Mutating a nanobody against a thioredoxin-like protein

Target, a thioredoxin-like fold domain-containing protein from a marine sediment metagenome: MKPNKVSITIISIPDCPPCDKLKIIIDDLLANNKFLKKYVTEVSIKRFSKKHNEFPVFQIYNNETGNLVYEVIGCYGQATVFWKLIKWIMPNGK

Starting nanobody (VHH, 112 residues): EVQLVESGGGLVQAGGSLRLSCVASGITLSDNVMAWYRQPPGNERDWVATIYQNMTMDADSVKGRFTVSRDNAKNTLYLQMNSLEPEDTATYYCWDLQNEIWGQGTLVTVSS

Predicted starting complex, target first:
Amino acid sequence: MKPNKVSITIISIPDCPPCDKLKIIIDDLLANNKFLKKYVTEVSIKRFSKKHNEFPVFQIYNNETGNLVYEVIGCYGQATVFWKLIKWIMPNGK
Amino acid sequence: EVQLVESGGGLVQAGGSLRLSCVASGITLSDNVMAWYRQPPGNERDWVATIYQNMTMDADSVKGRFTVSRDNAKNTLYLQMNSLEPEDTATYYCWDLQNEIWGQGTLVTVSS
Repeated sequence: MKPNKVSITIISIPDCPPCDKLKIIIDDLLANNKFLKKYVTEVSIKRFSKKHNEFPVFQIYNNETGNLVYEVIGCYGQATVFWKLIKWIMPNGK
Repeated sequence: EVQLVESGGGLVQAGGSLRLSCVASGITLSDNVMAWYRQPPGNERDWVATIYQNMTMDADSVKGRFTVSRDNAKNTLYLQMNSLEPEDTATYYCWDLQNEIWGQGTLVTVSS
């Protein structure tokens, strides 16, 4: 079993301080934990989604399958974001 | 050369406790994301618990019963297993995310 490579998408809107905070948290995590850069291969920001009425939306995709594996609304603390990334990077993390 | 060696497995009665050890050589555990996995007989290897620095995350199936910890002076990862059930019978492996290596495993058998 091998670790999974993942991609992050942030769905945001203009004038959204919690969206900005989430981006900063993700940037800080990747800067301070070099091993995460090995497995988090992309961070994308999308400005609008017809499916969503509350923001930010934090999404994790599995790169091999292309599937959305995790989605949550809101800006959570750095430890929470870290552990969600680790969960979906880890082999058979469920 | 990087190696992880698990020990402490054995036969234990249901309701009992057991502590597993994973000794690392060739790396310093304190900076790594380390995990315990288990493979029940005839099944896939399942995640049990992860530790990074002083933070831990546990699988729902073991939450409240198992505790992962680390002794940096001994370069050793521990899994304290309490309130053991027959369903906990498995080979237990430690794993290092950064080096992508597994130990050889230690067998835990929980009898009724």

The site on the target has a helical part (Phe35, Lys38, Tyr39, Phe82, Trp83, Ile86, Ile89) and a loop part (Met1, Pro3, Asn33, Met90, Pro91, Asn92, Lys94). It is largely aromatic and aliphatic, with a few polar and positively charged groups. Numbering runs sequentially along each chain as shown, so nanobody positions do not follow a standard antibody scheme. All structures and effects here come from computation, and none from experiment.

At the start, the binder's CDR1 meets target Phe35, and its CDR2 lies against target Asn33, Phe35, Phe82 and Trp83. CDR3 spans target Pro3, Phe35, Lys38, Tyr39, Met90 and Pro91, while framework residues reach target Met1 and the stretch from Met90 to Asn92. Each step mutates the running best, initially the starting nanobody, and is compared with it.

Step 1. Met57→Gly ranks lower than the starting nanobody. Met57, in the binder's CDR2, rests against the ring of target Trp83, which glycine only grazes. Elsewhere, binder Tyr52 leaves target Phe35. Binder Leu97 picks up target Met90 but loses target Pro3 and its backbone hydrogen bond to target Tyr39. Removing the side chain probably uncovers part of the tryptophan and makes the backbone more flexible, which could loosen the wider fit. Met57 stays.

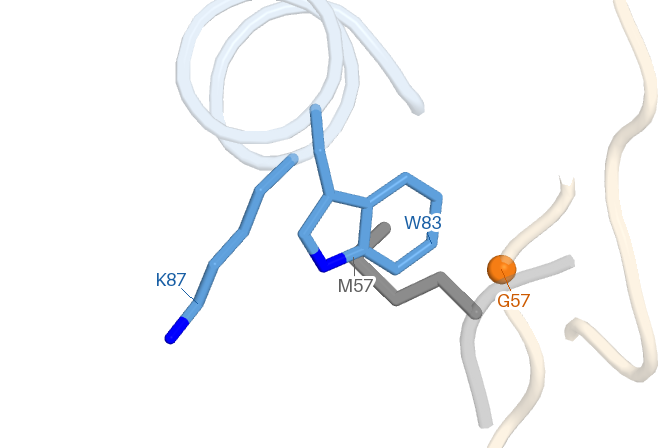
Met57→Gly beside target Trp83 and Lys87, with the old side chain gray, the new one orange and target residues blue. In every panel, a dashed line is a polar contact in that particular model; a bond that most other predictions lack is treated as absent in the text.

Step 2. For Asn32→His the predicted effect is positive. Neither asparagine nor histidine at this CDR1 position of the binder keeps a lasting contact with the target, so the contacts do not explain the gain. An indirect effect on the shape of the loop is possible. The His32 design becomes the running best.

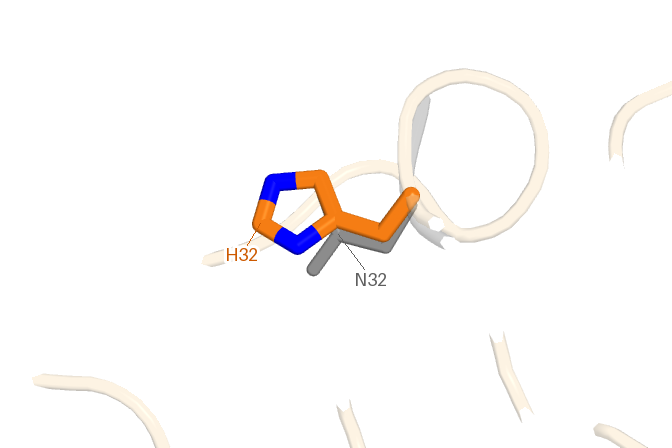
Asn32→His, with no target residue near enough to be drawn.

Step 3. Met57→Asn scores above the running best. In the His32 design, binder Met57 touches target Trp83 and Lys87. The shorter asparagine keeps Trp83 and no longer reaches the lysine, and binder Tyr37 loses contact with target Met1. The gain therefore comes without any added contact. One reading is that a compact polar side chain covers the tryptophan well enough, as glycine cannot, and sits more comfortably than methionine near a charged residue. Asn57 is carried forward.

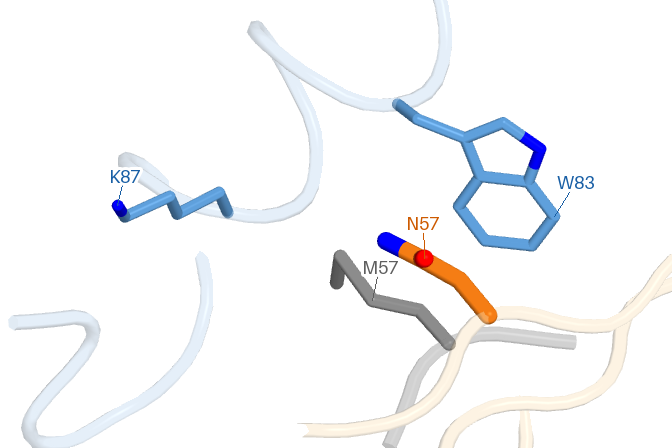
Met57→Asn next to target Trp83 and Lys87.

Step 4. With Val33→Ile, predicted binding is weaker. Binder Val33, in CDR1, sits against the hydrophobic side chains of target Phe35 and Ile86, and isoleucine touches the same residues. The contacts alone do not account for the drop. Isoleucine is larger by one methylene group, so a plausible inference is that valine already fills the available space. Val33 is retained.

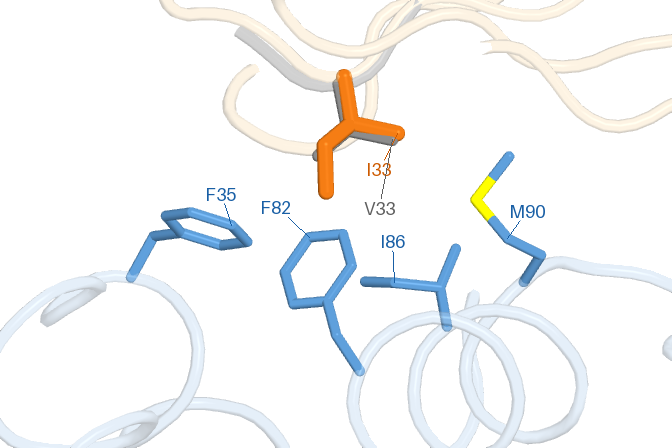
Val33→Ile among target Phe35, Phe82, Ile86 and Met90.

Step 5. Tyr52→Phe ranks about level with the running best. Binder Tyr52, in CDR2, lies against target Asn33, Phe35 and Phe82 and forms a hydrogen bond to that asparagine. Phenylalanine keeps the packing and gives up the hydrogen bond. This suggests that the ring does most of the work and the hydroxyl adds little, perhaps because water can serve the asparagine equally well. With no gain from the swap, Tyr52 remains.

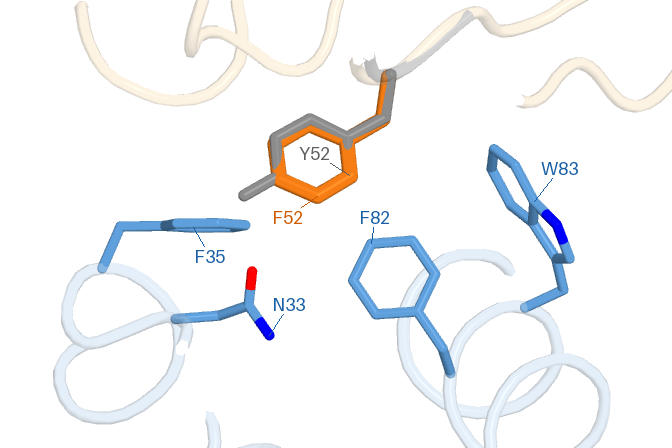
Tyr52→Phe with target Asn33, Phe35, Phe82 and Trp83.

Step 6. Glu100→Asp scores far below the running best. Binder Glu100, in CDR3, forms a salt bridge with target Lys38, hydrogen-bonds to target Tyr39, and lies against Tyr39 and Pro3. Aspartate has the same charge but holds none of these contacts. Binder Leu97 also loses target Pro3 and its backbone bond to Tyr39, and binder Tyr52 loses target Phe35. New contacts from binder Tyr37 to target Met1 and from binder Trp47 to target Gly93 do not make up for this. Being one methylene shorter probably leaves the carboxylate out of reach of its partners. Glu100 stays.

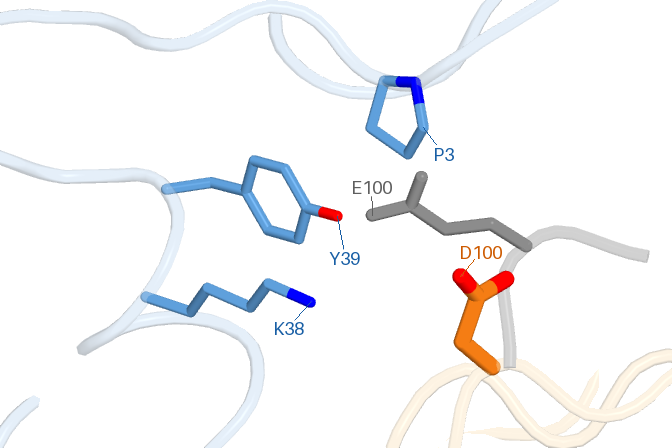
Glu100→Asp near target Pro3, Lys38 and Tyr39.

Step 7. The predicted effect of Leu97→Val is strongly negative. Binder Leu97, in CDR3, nestles among target Pro3, Phe35, Tyr39, Ile89 and Met90, while its backbone hydrogen-bonds to Tyr39. Valine retains only Met90. Binder Glu100 also loses its salt bridge to target Lys38, and binder Trp102 comes off target Pro91, although binder Tyr37 gains target Met1. Valine is shorter and branches closer to the backbone, so it likely cannot fill this hydrophobic hollow or hold the surrounding loop in position. Leu97 is kept.

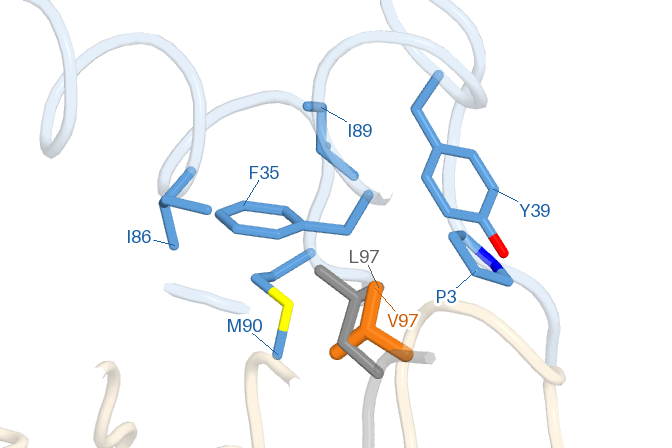
Leu97→Val surrounded by target Pro3, Phe35, Tyr39, Ile86, Ile89 and Met90.

Step 8. Glu100→Met ranks much lower. Methionine still touches target Pro3, but the salt bridge to target Lys38 and the packing and hydrogen bond with target Tyr39 are gone. Binder Leu97 loses target Ile89, and binder Trp102 loses target Pro91. Methionine offers length without charge, whereas aspartate offers charge without length. Together they suggest that glutamate suits this position because it has both. The running best is unchanged.

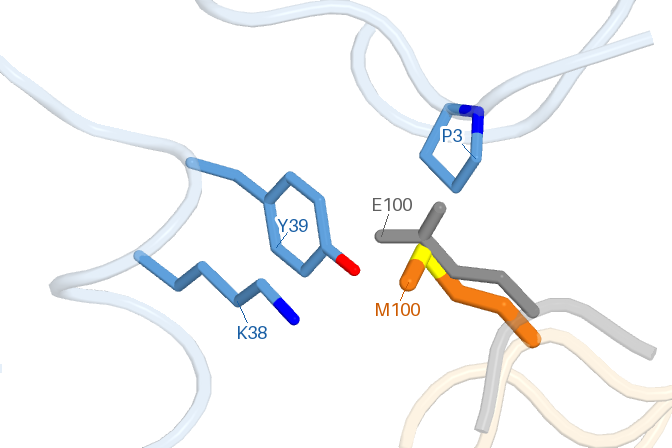
Glu100→Met beside target Pro3, Lys38 and Tyr39.

Step 9. Leu29→Ile + Trp95→Tyr gives stronger predicted binding. Binder position 29, in CDR1, has no consistent contact with the target before or after. In CDR3, binder Trp95 touches target Pro3, Met90 and Pro91, and tyrosine keeps Met90 and Pro91 while releasing Pro3. Aromatic rings pair well with methionine and proline, and the smaller ring may fit here more easily. However, the contacts offer no clear cause, and the gain cannot be assigned to either mutation because they arrive together. Both enter the running best.

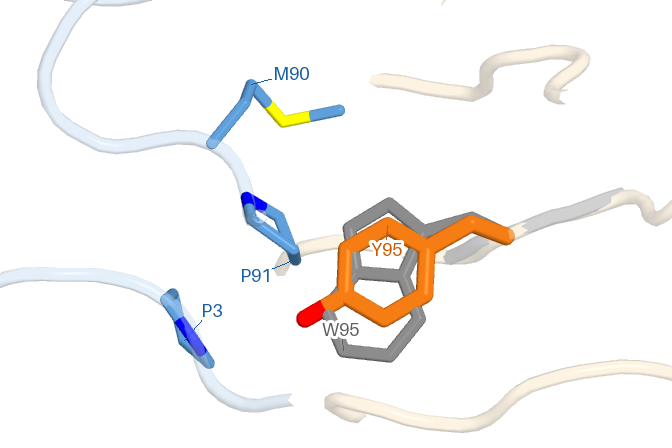
Trp95→Tyr with target Pro3, Met90 and Pro91.

Step 10. Val33→Trp ranks far below the running best. Binder Val33 fits against target Phe35 and Ile86, but with tryptophan there the model cannot place the nanobody on the target reliably, so no new contacts can be read. The bulky indole may be too large for the space. That would agree with the smaller penalty for the smaller enlargement to isoleucine in step 4. Val33 stays.

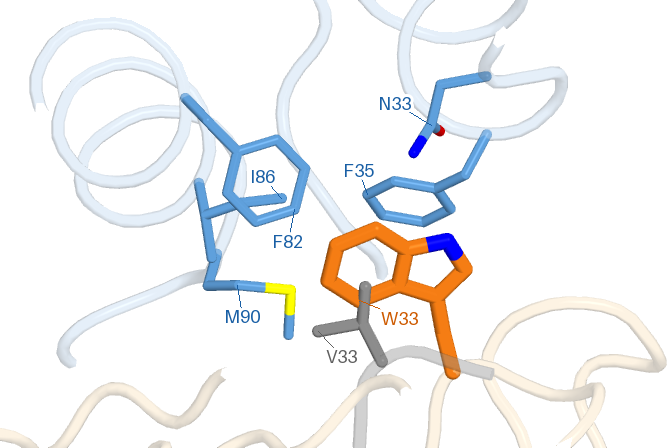
Val33→Trp among target Asn33, Phe35, Phe82, Ile86 and Met90.

Step 11. Predicted binding is much weaker with Leu97→Ile. Isoleucine keeps target Phe35 and Met90 and the backbone hydrogen bond to target Tyr39, but no longer fits against Pro3, Tyr39 or Ile89. Leucine and isoleucine are isomers, which points to shape as the cause. Like valine, isoleucine branches at the beta carbon, whereas leucine branches one carbon farther out and appears to spread its methyl groups deeper into the hollow. Leu97 remains.

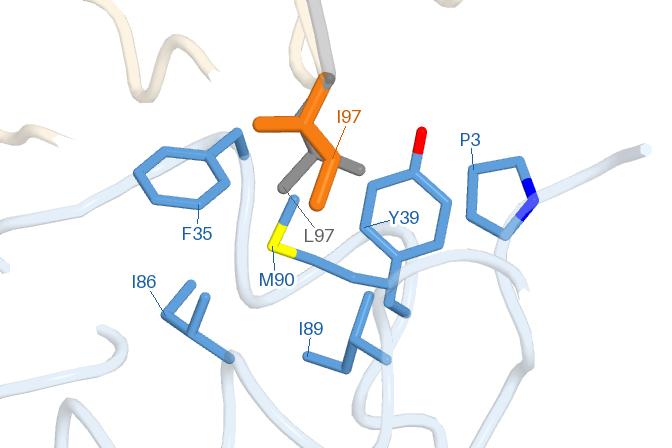
Leu97→Ile amid target Pro3, Phe35, Tyr39, Ile86, Ile89 and Met90.

Step 12. Ala35→Gln + Gln98→Trp has a large negative predicted effect. In the running best, binder Ala35 of CDR1 just brushes target Met90, and binder Gln98 of CDR3 rests on target Phe35. The double mutant yields no trustworthy binding arrangement. Both mutations add bulk next to the target, so crowding is a reasonable guess, but either or both could be responsible. Neither is carried forward.

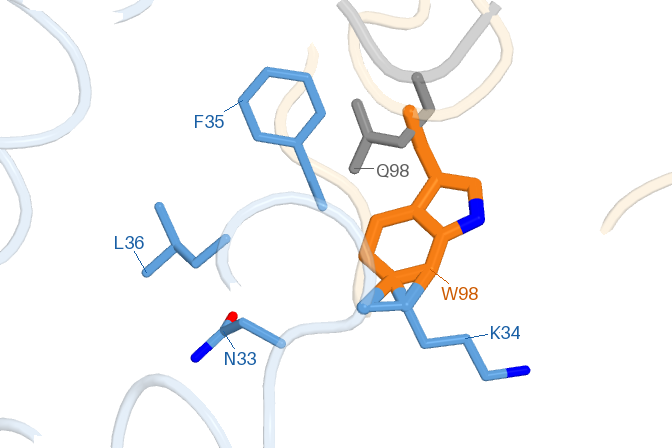
Gln98→Trp near target Asn33, Lys34, Phe35 and Leu36.

Step 13. Tyr95→Val scores well below the running best, a large loss. Binder Tyr95 covers target Met90 and Pro91, whereas valine holds no persistent contact with the target. Binder Trp47 and Thr50 now meet target Met90, but binder Tyr52 loses target Phe35, and binder Leu97 loses both its packing and its backbone bond with target Tyr39. The interface seems to shift when the ring is removed. Since tryptophan and tyrosine each reach Met90 and Pro91, the position appears to need a broad aromatic side chain. Tyr95 is kept.

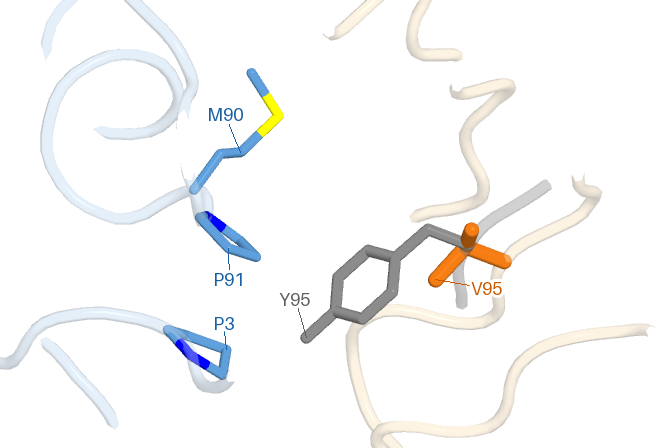
Tyr95→Val beside target Pro3, Met90 and Pro91.

Step 14. Val33→Ile + Gln98→Pro ranks lower. Binder Ile33 keeps target Ile86 but loses target Phe35, while binder Pro98 touches Phe35 as glutamine does. Binder Tyr52 also parts from target Asn33 and Phe35, and binder Tyr37 from target Met90. Isoleucine alone lowers the rank of an earlier design in step 4, so it may contribute here. Proline could also constrain the CDR3 backbone, but its own effect is not separated. Both mutations are dropped.

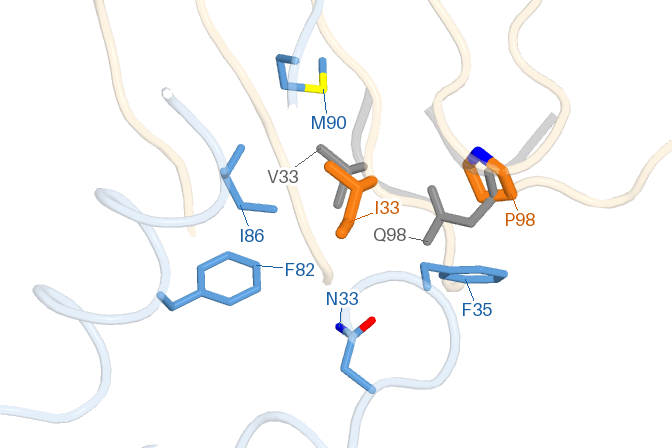
Val33→Ile + Gln98→Pro with target Asn33, Phe35, Phe82, Ile86 and Met90.

Step 15. With Glu100→Tyr, predicted binding is far weaker. Tyrosine turns toward the target's N-terminus, lying along Met1, Lys2 and Pro3 and hydrogen-bonding to the backbone of Met1 and Lys2. It gives up glutamate's links to target Lys38 and Tyr39. Chain ends are often mobile, so these new contacts may be worth less than a salt bridge and hydrogen bond to a helix. Glu100 stays.

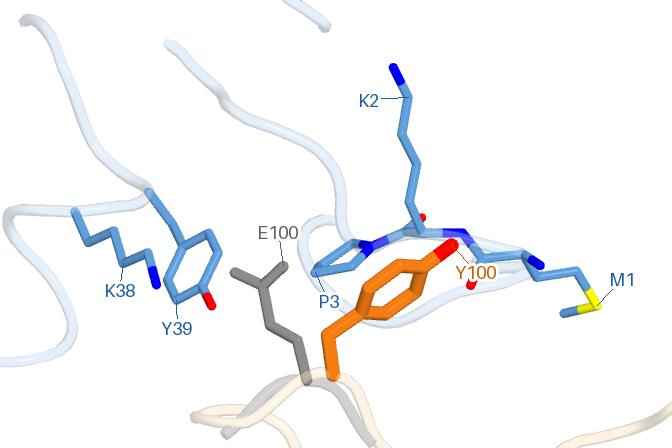
Glu100→Tyr alongside target Met1, Lys2, Pro3, Lys38 and Tyr39.

Step 16. For Ser30→Lys + Asn57→Asp the predicted effect is roughly neutral. Binder position 30, in CDR1, stays clear of lasting contact as either serine or lysine. Binder Asp57 rests against target Trp83 just as asparagine does, and forms no salt bridge. This is consistent with compact polar side chains suiting position 57 whether charged or not, although the two mutations could be offsetting each other. The running best keeps Ser30 and Asn57.

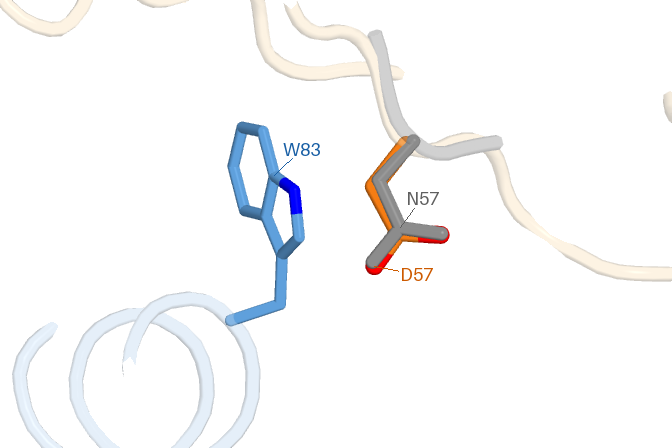
Asn57→Asp next to target Trp83.

Step 17. Asn57→Met, a return to the starting residue, scores below the running best. Methionine keeps target Trp83 and again reaches target Lys87, while binder Tyr52 gains target Trp83 and loses its packing against target Asn33. The result agrees with step 3, now with Ile29 and Tyr95 present. The longer side chain may disturb how CDR2 sits, and its added reach brings no net benefit. Asn57 is retained.

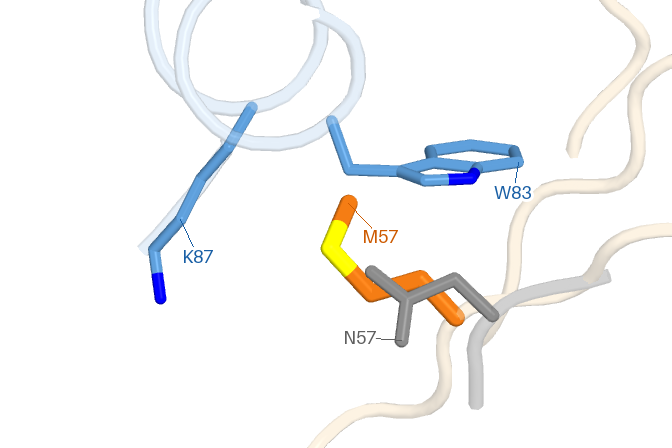
Asn57→Met beside target Trp83 and Lys87.

Step 18. The predicted effect of Asn57→Met + Glu100→Arg is negative. Binder Met57 stays against target Trp83. Binder Arg100 keeps target Pro3, loses target Tyr39, and puts a positive charge near target Lys38 in place of the salt bridge. Binder Tyr37 gains target Met1, and binder Tyr52 gains target Trp83. Repulsion is a plausible cost, but Met57 alone already ranks lower, so arginine's share is unclear. The drop is also milder than with aspartate, methionine or tyrosine at position 100, which the contacts do not explain. Neither mutation is kept.

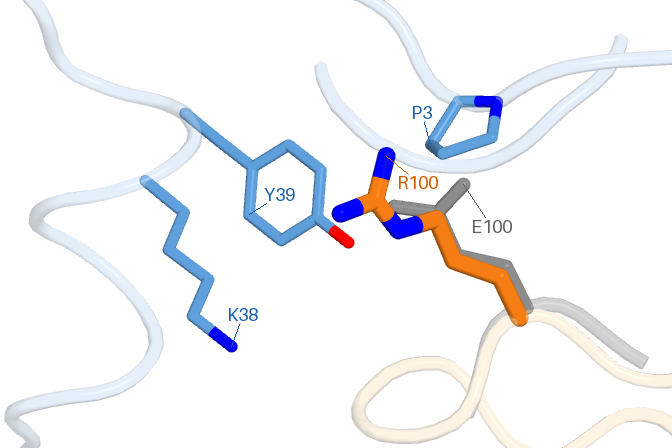
Glu100→Arg near target Pro3, Lys38 and Tyr39.

The best design overall is the one from step 9, carrying Leu29→Ile + Asn32→His + Met57→Asn + Trp95→Tyr. It ranks far higher than the starting nanobody, and its interface is predicted with confidence.

Final nanobody: EVQLVESGGGLVQAGGSLRLSCVASGITISDHVMAWYRQPPGNERDWVATIYQNMTNDADSVKGRFTVSRDNAKNTLYLQMNSLEPEDTATYYCYDLQNEIWGQGTLVTVSS

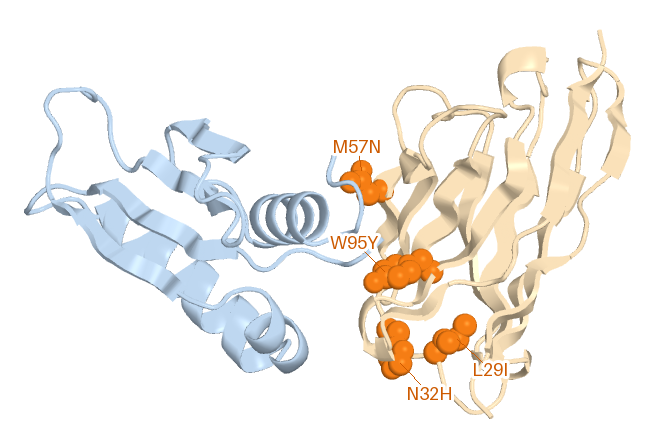
The whole final complex, with the target pale blue, the binder pale orange and the side chains that differ from the start as orange spheres.

For this target, the predictions favor an interface built around three CDR3 positions of the binder. Position 97 calls for leucine, whose shape fits among target Pro3, Phe35, Tyr39, Ile89 and Met90 while its backbone bonds to Tyr39. Position 100 does best with glutamate, which has the length and charge to engage target Lys38 and Tyr39. Position 95 favors an aromatic ring over target Met90 and Pro91, with tyrosine in the best design.

Around this core, the predictions favor a small hydrophobic valine at binder position 33 against target Phe35 and Ile86. Tyrosine or phenylalanine serves at binder position 52 beside target Phe35 and Phe82, and a compact polar residue such as asparagine suits binder position 57 against target Trp83. His32 helps without steadily touching the target, while Ile29 is supported only in combination with Tyr95. Binder framework residues Tyr37, Arg45 and Trp102 hydrogen-bond to target Pro91, Asn92 and Met1 respectively, but their importance is untested.

The changes to avoid, by these predictions, are beta-branched residues at binder position 97, a shorter or uncharged side chain at 100, loss of the ring at 95, extra bulk at 33, and glycine or methionine at 57. Enlarging binder positions 35 and 98 together is also disfavored. Where the fit appears close, even one added, removed or relocated carbon can weaken predicted binding.